A glutamate stood out on this target surface, an acidic side chain on a strand with a greasy leucine and valine close by. The target was a bacterial protein containing a translation elongation factor EF-Tu/EF1A C-terminal domain, and the binder was a nanobody. None of these nanobodies was made or assayed; every structure and binding effect was computed.

The target sequence: MSHFHRPPDVEALVEFLPTSEGGKERSVRSGYRPNHLVAQNLLTSGHHEYLDKESVAPGESAKAQIWFLSPEQYPGCMWEGRVVRVQEGSRLVGHATITKVLNALLEKI

The starting nanobody: QVKLQESGGGLVQPGGSLRLSCASSVPVGSIYNLGWYRQAPGKQRELVAGILNLGGTFYADSVKGRFTISRDDAKNTVFLQMNSLTTEDTAVYYCNANLIRGTEIIEYWGQGTQVTVSS

Structure prediction before any mutation:
């Protein structure tokens, strides 16, 4: 069931740091809403829906669709292959490698 | 600082196979992710396949099922096995590496290797 009335902004391969490297202690599921460093000094939350796993443990990766909060505030910041920090507050918990840019507003020309 | 050298490109008939190699001047286990991109004449460079340090992989829809990315840590090399090639696969193929240094992502590119699929 779709949780949003609009298409996702990007698809990404999200990899979570192992707990031993400072990552999360618990797995996440679709609906997880971490922060993303989308521009210099700009963290924004984004909703993750995982396409290939029900649960993603620390040290694992998953394919995700991501809906960012207020994408109109940071146009032109996404491209295929971009590596984006995924954070809880100031704590790094993983990285998202952008594999598709679906919201044209975010696409770097 | 990091040098990437591609090899294995060439001329191949449609339906054929090629195996690209990318040798790294540093251990591939120390690199956050490695990937293959391609650029055909008059087109933008596109991500073809990627492999993360912890093993996750990505493939573009156009190559899924035909291409396989892998790495050999003992040889400091990442590979792209390309099967069932078509003329749409003709491009310069580039190896790419991303390293994480604090909050900074540092990107390195190889010089590229030409793949030509032609009868």
């Amino acid at each position: 069931m779709s949780h949003f009335h609009r298409p996702p902004d990007v698809e990404a391969l999200v990899e979570f740091l192992p707990t031993s490297e400072g990552g999360k202690e618990r797995s996440v599921r679709s609906g997880y809403r971490p922060n993303h460093l989308v521009a210099q000094n700009l963290l924004t939350s984004g909703h993750h829906e995982y396409l290939d796993k029900e649960s993603v443990a620390p040290g694992e990766s998953a394919k995700a669709q991501i809906w960012f909060l207020s994408p109109e505030q940071y146009p032109g910041c996404m491209w295929e292959g971009r590596v984006v920090r995924v954070q809880e507050g100031s704590r790094l918990v993983g990285h998202a490698t952008i594999t598709k840019v679906l919201n044209a507003l975010l696409e770097k020309i | 600082q990091v040098k990437l050298q591609e090899s294995g490109g060439g001329l191949v008939q449609p339906g054929g196979s090629l195996r690209l190699s990318c040798a790294s001047s540093v251990p591939v286990g120390s690199i956050y992710n490695l990937g293959w991109y391609r650029q055909a004449p008059g087109k933008q460079r596109e991500l073809v396949a990627g492999i993360l340090n912890l093993g996750g992989t990505f493939y573009a829809d156009s190559v899924k099922g035909r291409f396989t990315i892998s790495r050999d840590d003992a040889k400091n090399t990442v590979f792209l096995q390309m099967n069932s090639l078509t003329t749409e696969d003709t491009a310069v193929y580039y190896c790419n590496a991303n390293l994480i240094r604090g909050t900074e992502i540092i990107e390195y590119w190889g010089q590229g290797t030409q793949v030509t699929v032609s009868s």

Numbering ran sequentially along each chain, with no antibody scheme, and all swaps were in the binder. That glutamate was the target's Glu15. At the start, the binder's CDR2 lay over it and Leu13, CDR1 and CDR3 met the target's Val83 and His95, and framework Asp61 formed a salt bridge with target Lys100.

The first mutant was N53R+L54K+G102R. In CDR2, Asn53 had grazed target Glu15, while Leu54 had made a backbone hydrogen bond to it and rested against it, Pro18 and Gly59. Gly102 in CDR3 had brushed target Arg85. The predicted effect was strongly negative. No reliable binding arrangement emerged. An arginine beside Arg85 might have been repelled, but the swaps could not be separated.

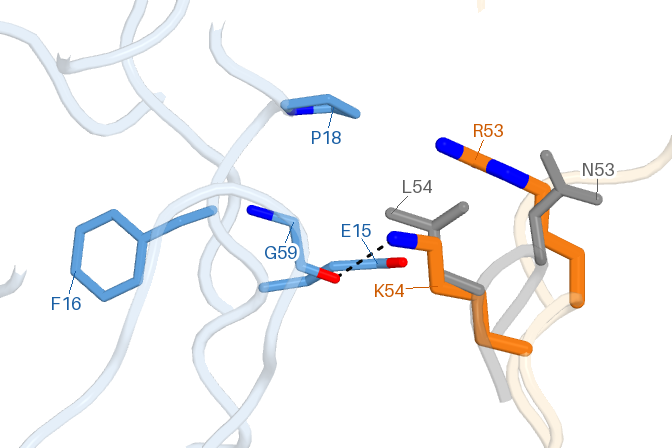
L54K and N53R near target Glu15, Pro18 and Gly59, with old side chains gray, new ones orange and target residues blue. Throughout, dashed lines are the polar contacts of just the one model drawn; the text follows the consensus of the predictions, so the two can differ.

Next came Y32F+G102R+I105V. Tyr32 in CDR1 had leaned on the target's Val83 and His95; in CDR3, Gly102 had skimmed Arg85 and Ile105 had touched Val83. This mutant ranked far lower, and its placement was uncertain. It shared G102R with the previous one, which cast suspicion on that swap without settling the matter.

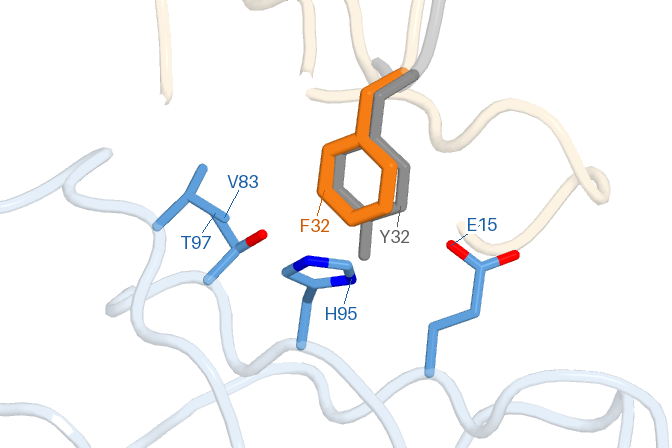
Y32F with target Glu15, Val83, His95 and Thr97.

N98W changed a CDR3 asparagine that had sat against target Val83. The nanobody was predicted to bind much worse and could not be docked convincingly. Tryptophan can cover a valine well, but there was probably too little room here for its rigid rings.

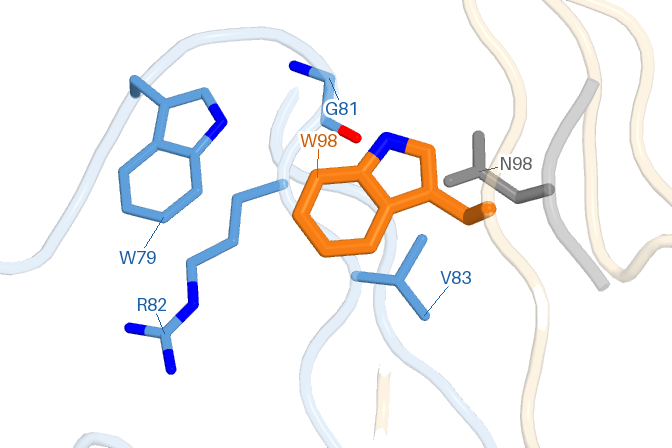
N98W with target Trp79, Gly81, Arg82 and Val83.

Y32F+L52N+L54K+G56E combined CDR1 and CDR2 swaps. Tyr32 had contacted the target's Val83 and His95, Leu52 its Leu13 and Glu15, and Leu54 its Glu15, Pro18 and Gly59. Gly56 had only grazed Leu13 and Ser61. The predicted effect was strongly positive, and this became the best design so far.

Phe32 kept the tyrosine's contacts and added target Glu15, to which Asn52 now hydrogen-bonded. Lys54 bonded to the backbone of target Gly59, and Glu56 to Ser61, despite lying near the like charge of Glu15. Polar groups plausibly suited this polar patch better than leucines, though this mutant alone could not divide the credit.

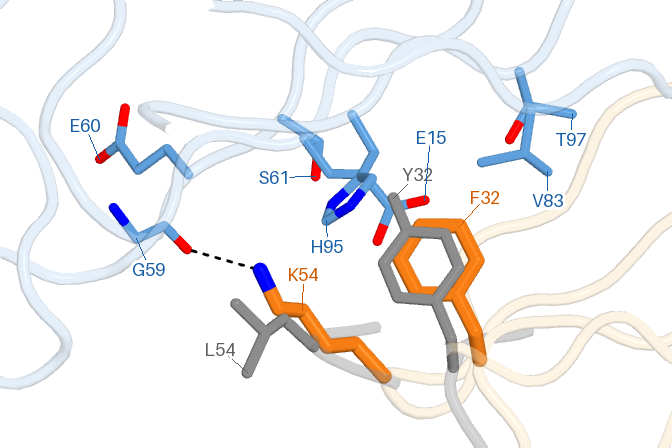
Y32F and L54K with target Glu15, Gly59, Ser61, Val83 and His95.

F32Y put a hydroxyl back on the ring that lay against the target's Glu15, Val83 and His95. It ranked lower. Tyr32 retained those contacts and even hydrogen-bonded to Glu15, so the contacts did not explain the drop. Perhaps the bond failed to repay the cost of stripping water from the hydroxyl.

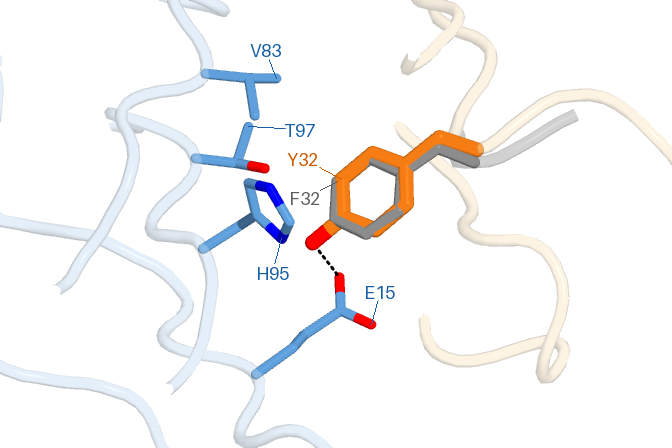
F32Y with target Glu15, Val83, His95 and Thr97.

N52L restored leucine where asparagine had hydrogen-bonded to target Glu15. Predicted binding was much worse. Leu52 touched the target's Leu13 and Glu15 but could not make that bond, and the binder's Thr103 lost contact with Arg85. Covering a carboxylate without offering it a partner was a likely cost, and this lone swap showed that Asn52 mattered.

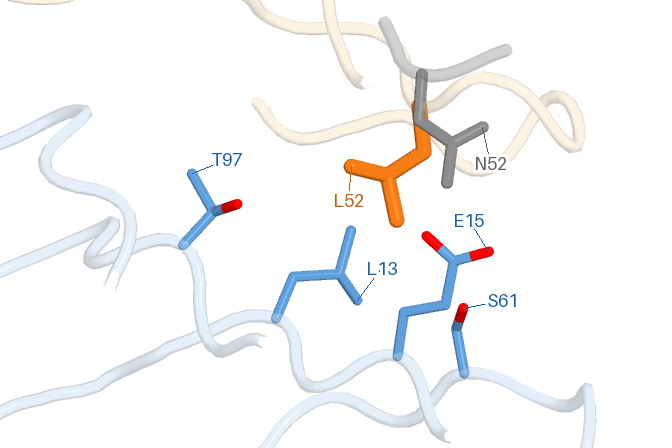
N52L with target Leu13, Glu15, Ser61 and Thr97.

With F32E, an acid replaced the ring nestled among the target's Glu15, Val83 and His95. The mutant ranked far lower and had no dependable position on the target. It had presumably both given up nonpolar packing and brought a negative charge up to Glu15.

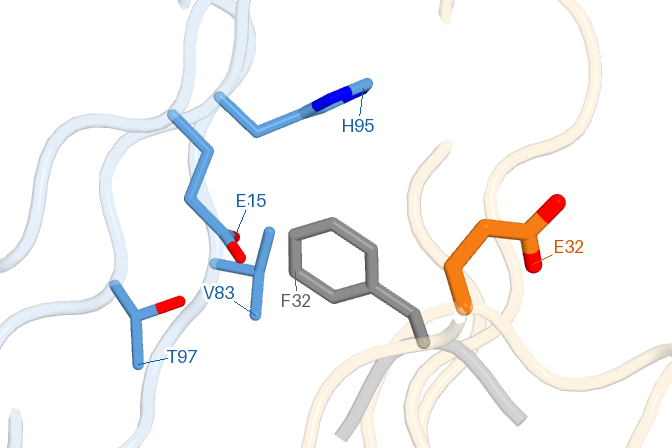
F32E with target Glu15, Val83, His95 and Thr97.

In F32L+F58L+I100N+T103Y, Phe32 was exchanged along with CDR2's Phe58, which had covered the target's Leu13, Thr97 and Thr99. In CDR3, Ile100 had rested on target His95 and Thr103 on Arg85. The predicted effect was strongly negative, with no trustworthy complex to inspect. Shrinking both rings and making the isoleucine polar may have removed too much hydrophobic surface.

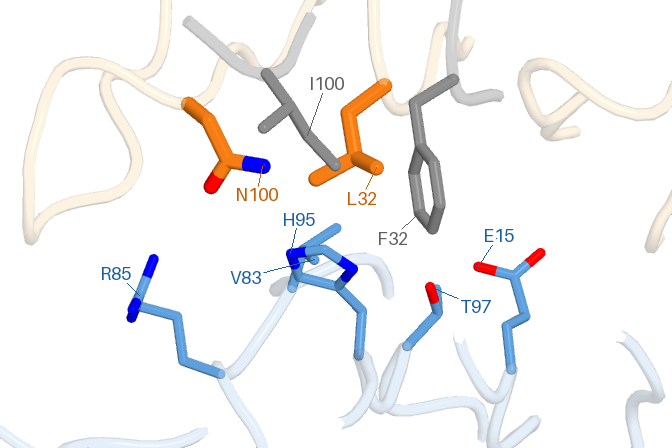
F32L and I100N with target Glu15, Val83, Arg85 and His95.

F32L+N52L+G102D altered the ring on the target's Glu15, Val83 and His95, the asparagine bonded to Glu15, and the glycine skimming Arg85. It was predicted to bind much worse, and its orientation was unresolved. N52L had already been costly alone, so little could be concluded about the other swaps.

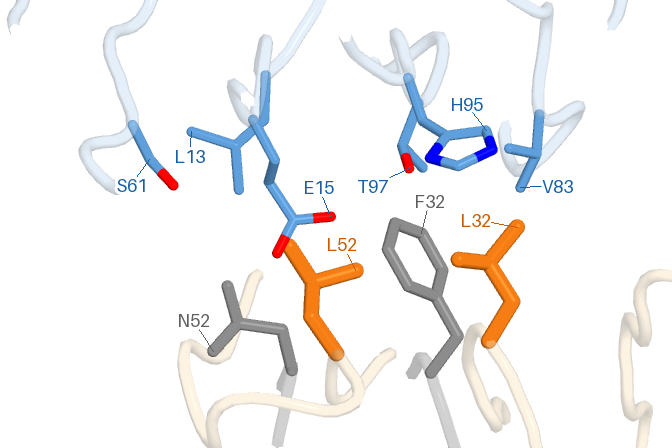
F32L and N52L with target Leu13, Glu15, Val83 and His95.

N52R placed a positive charge where asparagine had bonded to target Glu15. This mutant ranked far lower. Arg52 did form a salt bridge with Glu15, as did Lys54, and it bonded to the target's Leu13 backbone. However, the binder's Phe32 lost Glu15, Asn33 lost its hydrogen bond to Thr97, and Thr103 lost Arg85. The long side chain probably displaced its neighbors; together with the leucine result, this suggested a need for something compact and polar.

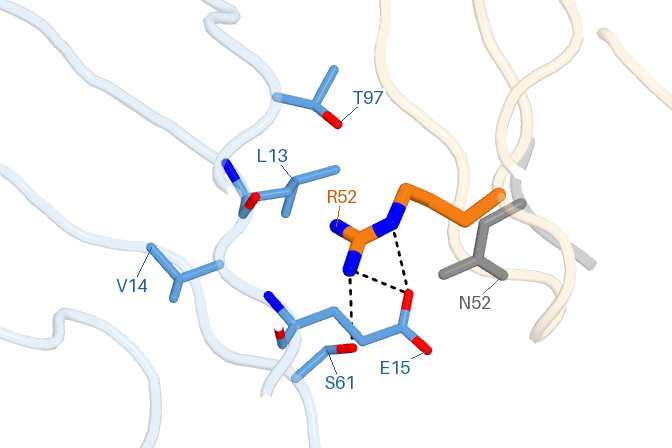
N52R with target Leu13, Glu15, Ser61 and Thr97.

T103G removed the CDR3 side chain that had pressed against target Arg85. The predicted effect was positive, making this the best design so far. Gly103 used its backbone to hydrogen-bond to the target's Arg85 and His95, and Ile105 reached His95, although some packing elsewhere was lost. Glycine's small size and flexibility probably let the loop itself settle against the target.

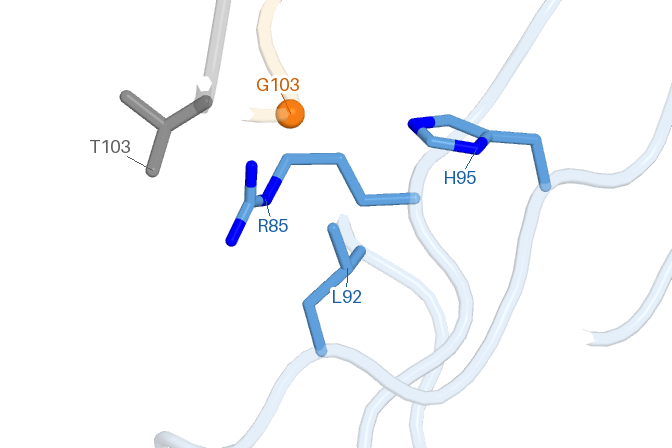
T103G with target Arg85, Leu92 and His95, the old binder laid onto the new pose.

Then came N53A+N98Q+E104D. Asn53 had scarcely reached target Glu15, Asn98 now only brushed Gly81 and Val83, and Glu104 in CDR3 held a salt bridge with Arg85. The mutant ranked higher and took over as the best design so far. Ala53 made no lasting contact, Asp104 preserved the salt bridge, and Gln98 hydrogen-bonded to the target's Gly81 backbone. Glutamine may have supplied reach without tryptophan's bulk, but no mutant isolated its contribution.

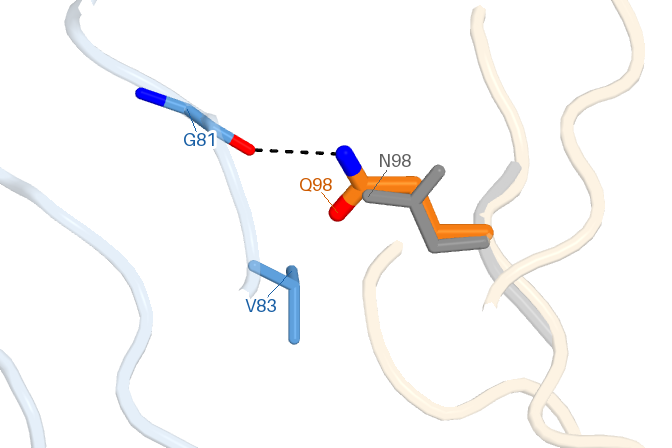
N98Q with target Gly81 and Val83.

N33Y+F58L+I100V touched every CDR. Asn33 had hydrogen-bonded to target Thr97, Phe58 had spanned Leu13, Thr97 and Thr99, and Ile100 had lain on His95. The nanobody was predicted to bind worse. Tyr33 packed against the target's Gly81, Val83 and Thr97 without the old bond, Leu58 reached only Thr99, and Val100 stayed on His95. New hydrogen bonds elsewhere apparently did not offset the losses, which included the salt bridge from Asp61 to target Lys100.

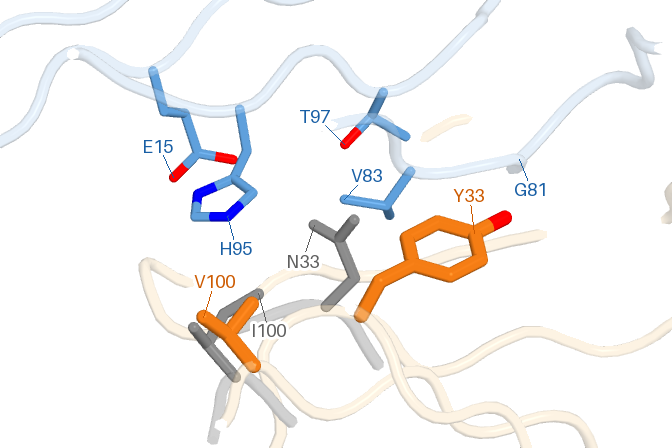
N33Y and I100V with target Gly81, Val83, His95 and Thr97.

F32Y+F58G+D104T changed the ring on the target's Glu15, Val83 and His95, the ring on Leu13, Thr97 and Thr99, and the acid paired with Arg85. It ranked far lower, and no credible complex was found. Tyrosine had already been unfavorable alone, and deleting a ring and a charge likely compounded the damage.

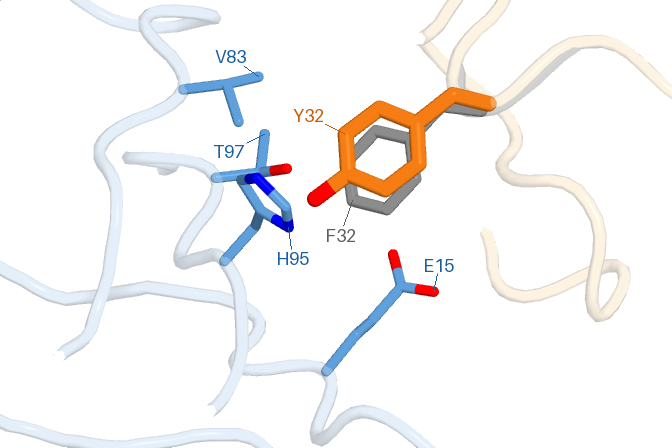
F32Y with target Glu15, Val83 and His95, the mutant laid onto the earlier design's pose.

In K54E+F58I+G103R, the outgoing Lys54 had bonded to the target's Gly59 backbone, Phe58 had covered Leu13, Thr97 and Thr99, and Gly103 had bonded to Arg85 and His95. The predicted effect was strongly negative. Glu54 found no stable partner, and Ile58 touched only Thr99. Arg103 lay against the like-charged target Arg85 without the backbone bonds, and Asp104 lost its salt bridge. Any of these changes could have contributed.

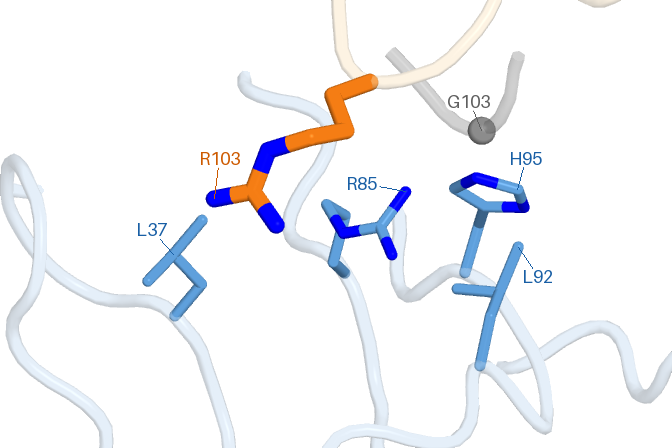
G103R with target Leu37, Arg85, Leu92 and His95.

F32M+I100E+G102L+G103V replaced Phe32, on the target's Glu15, Val83 and His95, and Ile100, on His95. It also added side chains to the glycines whose backbones bonded to target Arg85. Predicted binding was worse. Met32 no longer reached Glu15. Glu100 gained a salt bridge with Arg85 and a hydrogen bond to His95, but Asp104 lost its own bridge. Leu102 kept its backbone bond, whereas Val103 merely rested on Arg85, again suggesting that position 103 suited glycine.

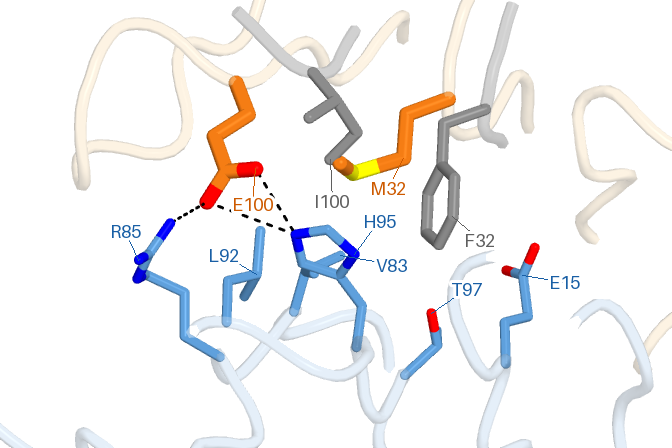
F32M and I100E with target Glu15, Val83, Arg85 and His95.

The best design overall therefore carried Y32F+L52N+N53A+L54K+G56E+N98Q+T103G+E104D. It ranked far higher than the start, and its interface was predicted with confidence.

The final sequence: QVKLQESGGGLVQPGGSLRLSCASSVPVGSIFNLGWYRQAPGKQRELVAGINAKGETFYADSVKGRFTISRDDAKNTVFLQMNSLTTEDTAVYYCNAQLIRGGDIIEYWGQGTQVTVSS

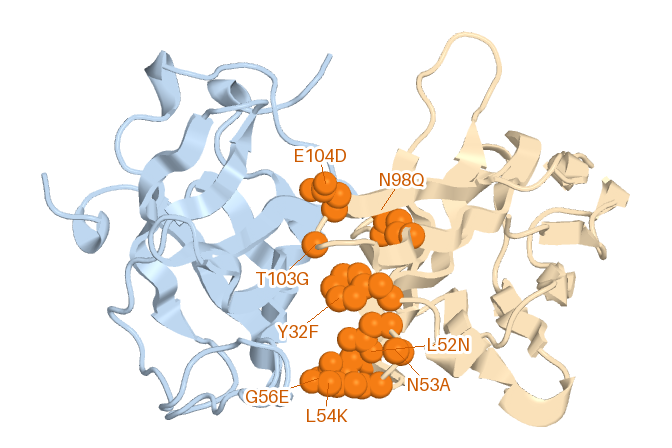
The whole final complex, with the target pale blue, the binder pale orange and side chains that differ from the start as orange spheres.

So what did this target want? The single swaps gave the clearest answers. The predictions favored phenylalanine at binder position 32, against the target's Glu15, Val83 and His95; a compact hydrogen-bonding asparagine at 52, facing Glu15; and glycine at 103, offering its backbone to Arg85 and His95.

With less certainty, since these were changed only in groups, they favored keeping the binder's Phe58 over target Leu13, Thr97 and Thr99, Ile100 on His95, and an acid at 104 for Arg85. Polar side chains at binder positions 33, 54, 56 and 98 supplied hydrogen bonds to the target's Thr97, Gly59, Ser61 and Gly81, respectively.

The predictions disfavored tyrosine or glutamate at binder position 32, leucine or arginine at 52, tryptophan at 98 and, more tentatively, arginines beside target Arg85. An added hydrogen bond or salt bridge was no guarantee of better predicted binding, particularly when neighboring contacts were lost to make it.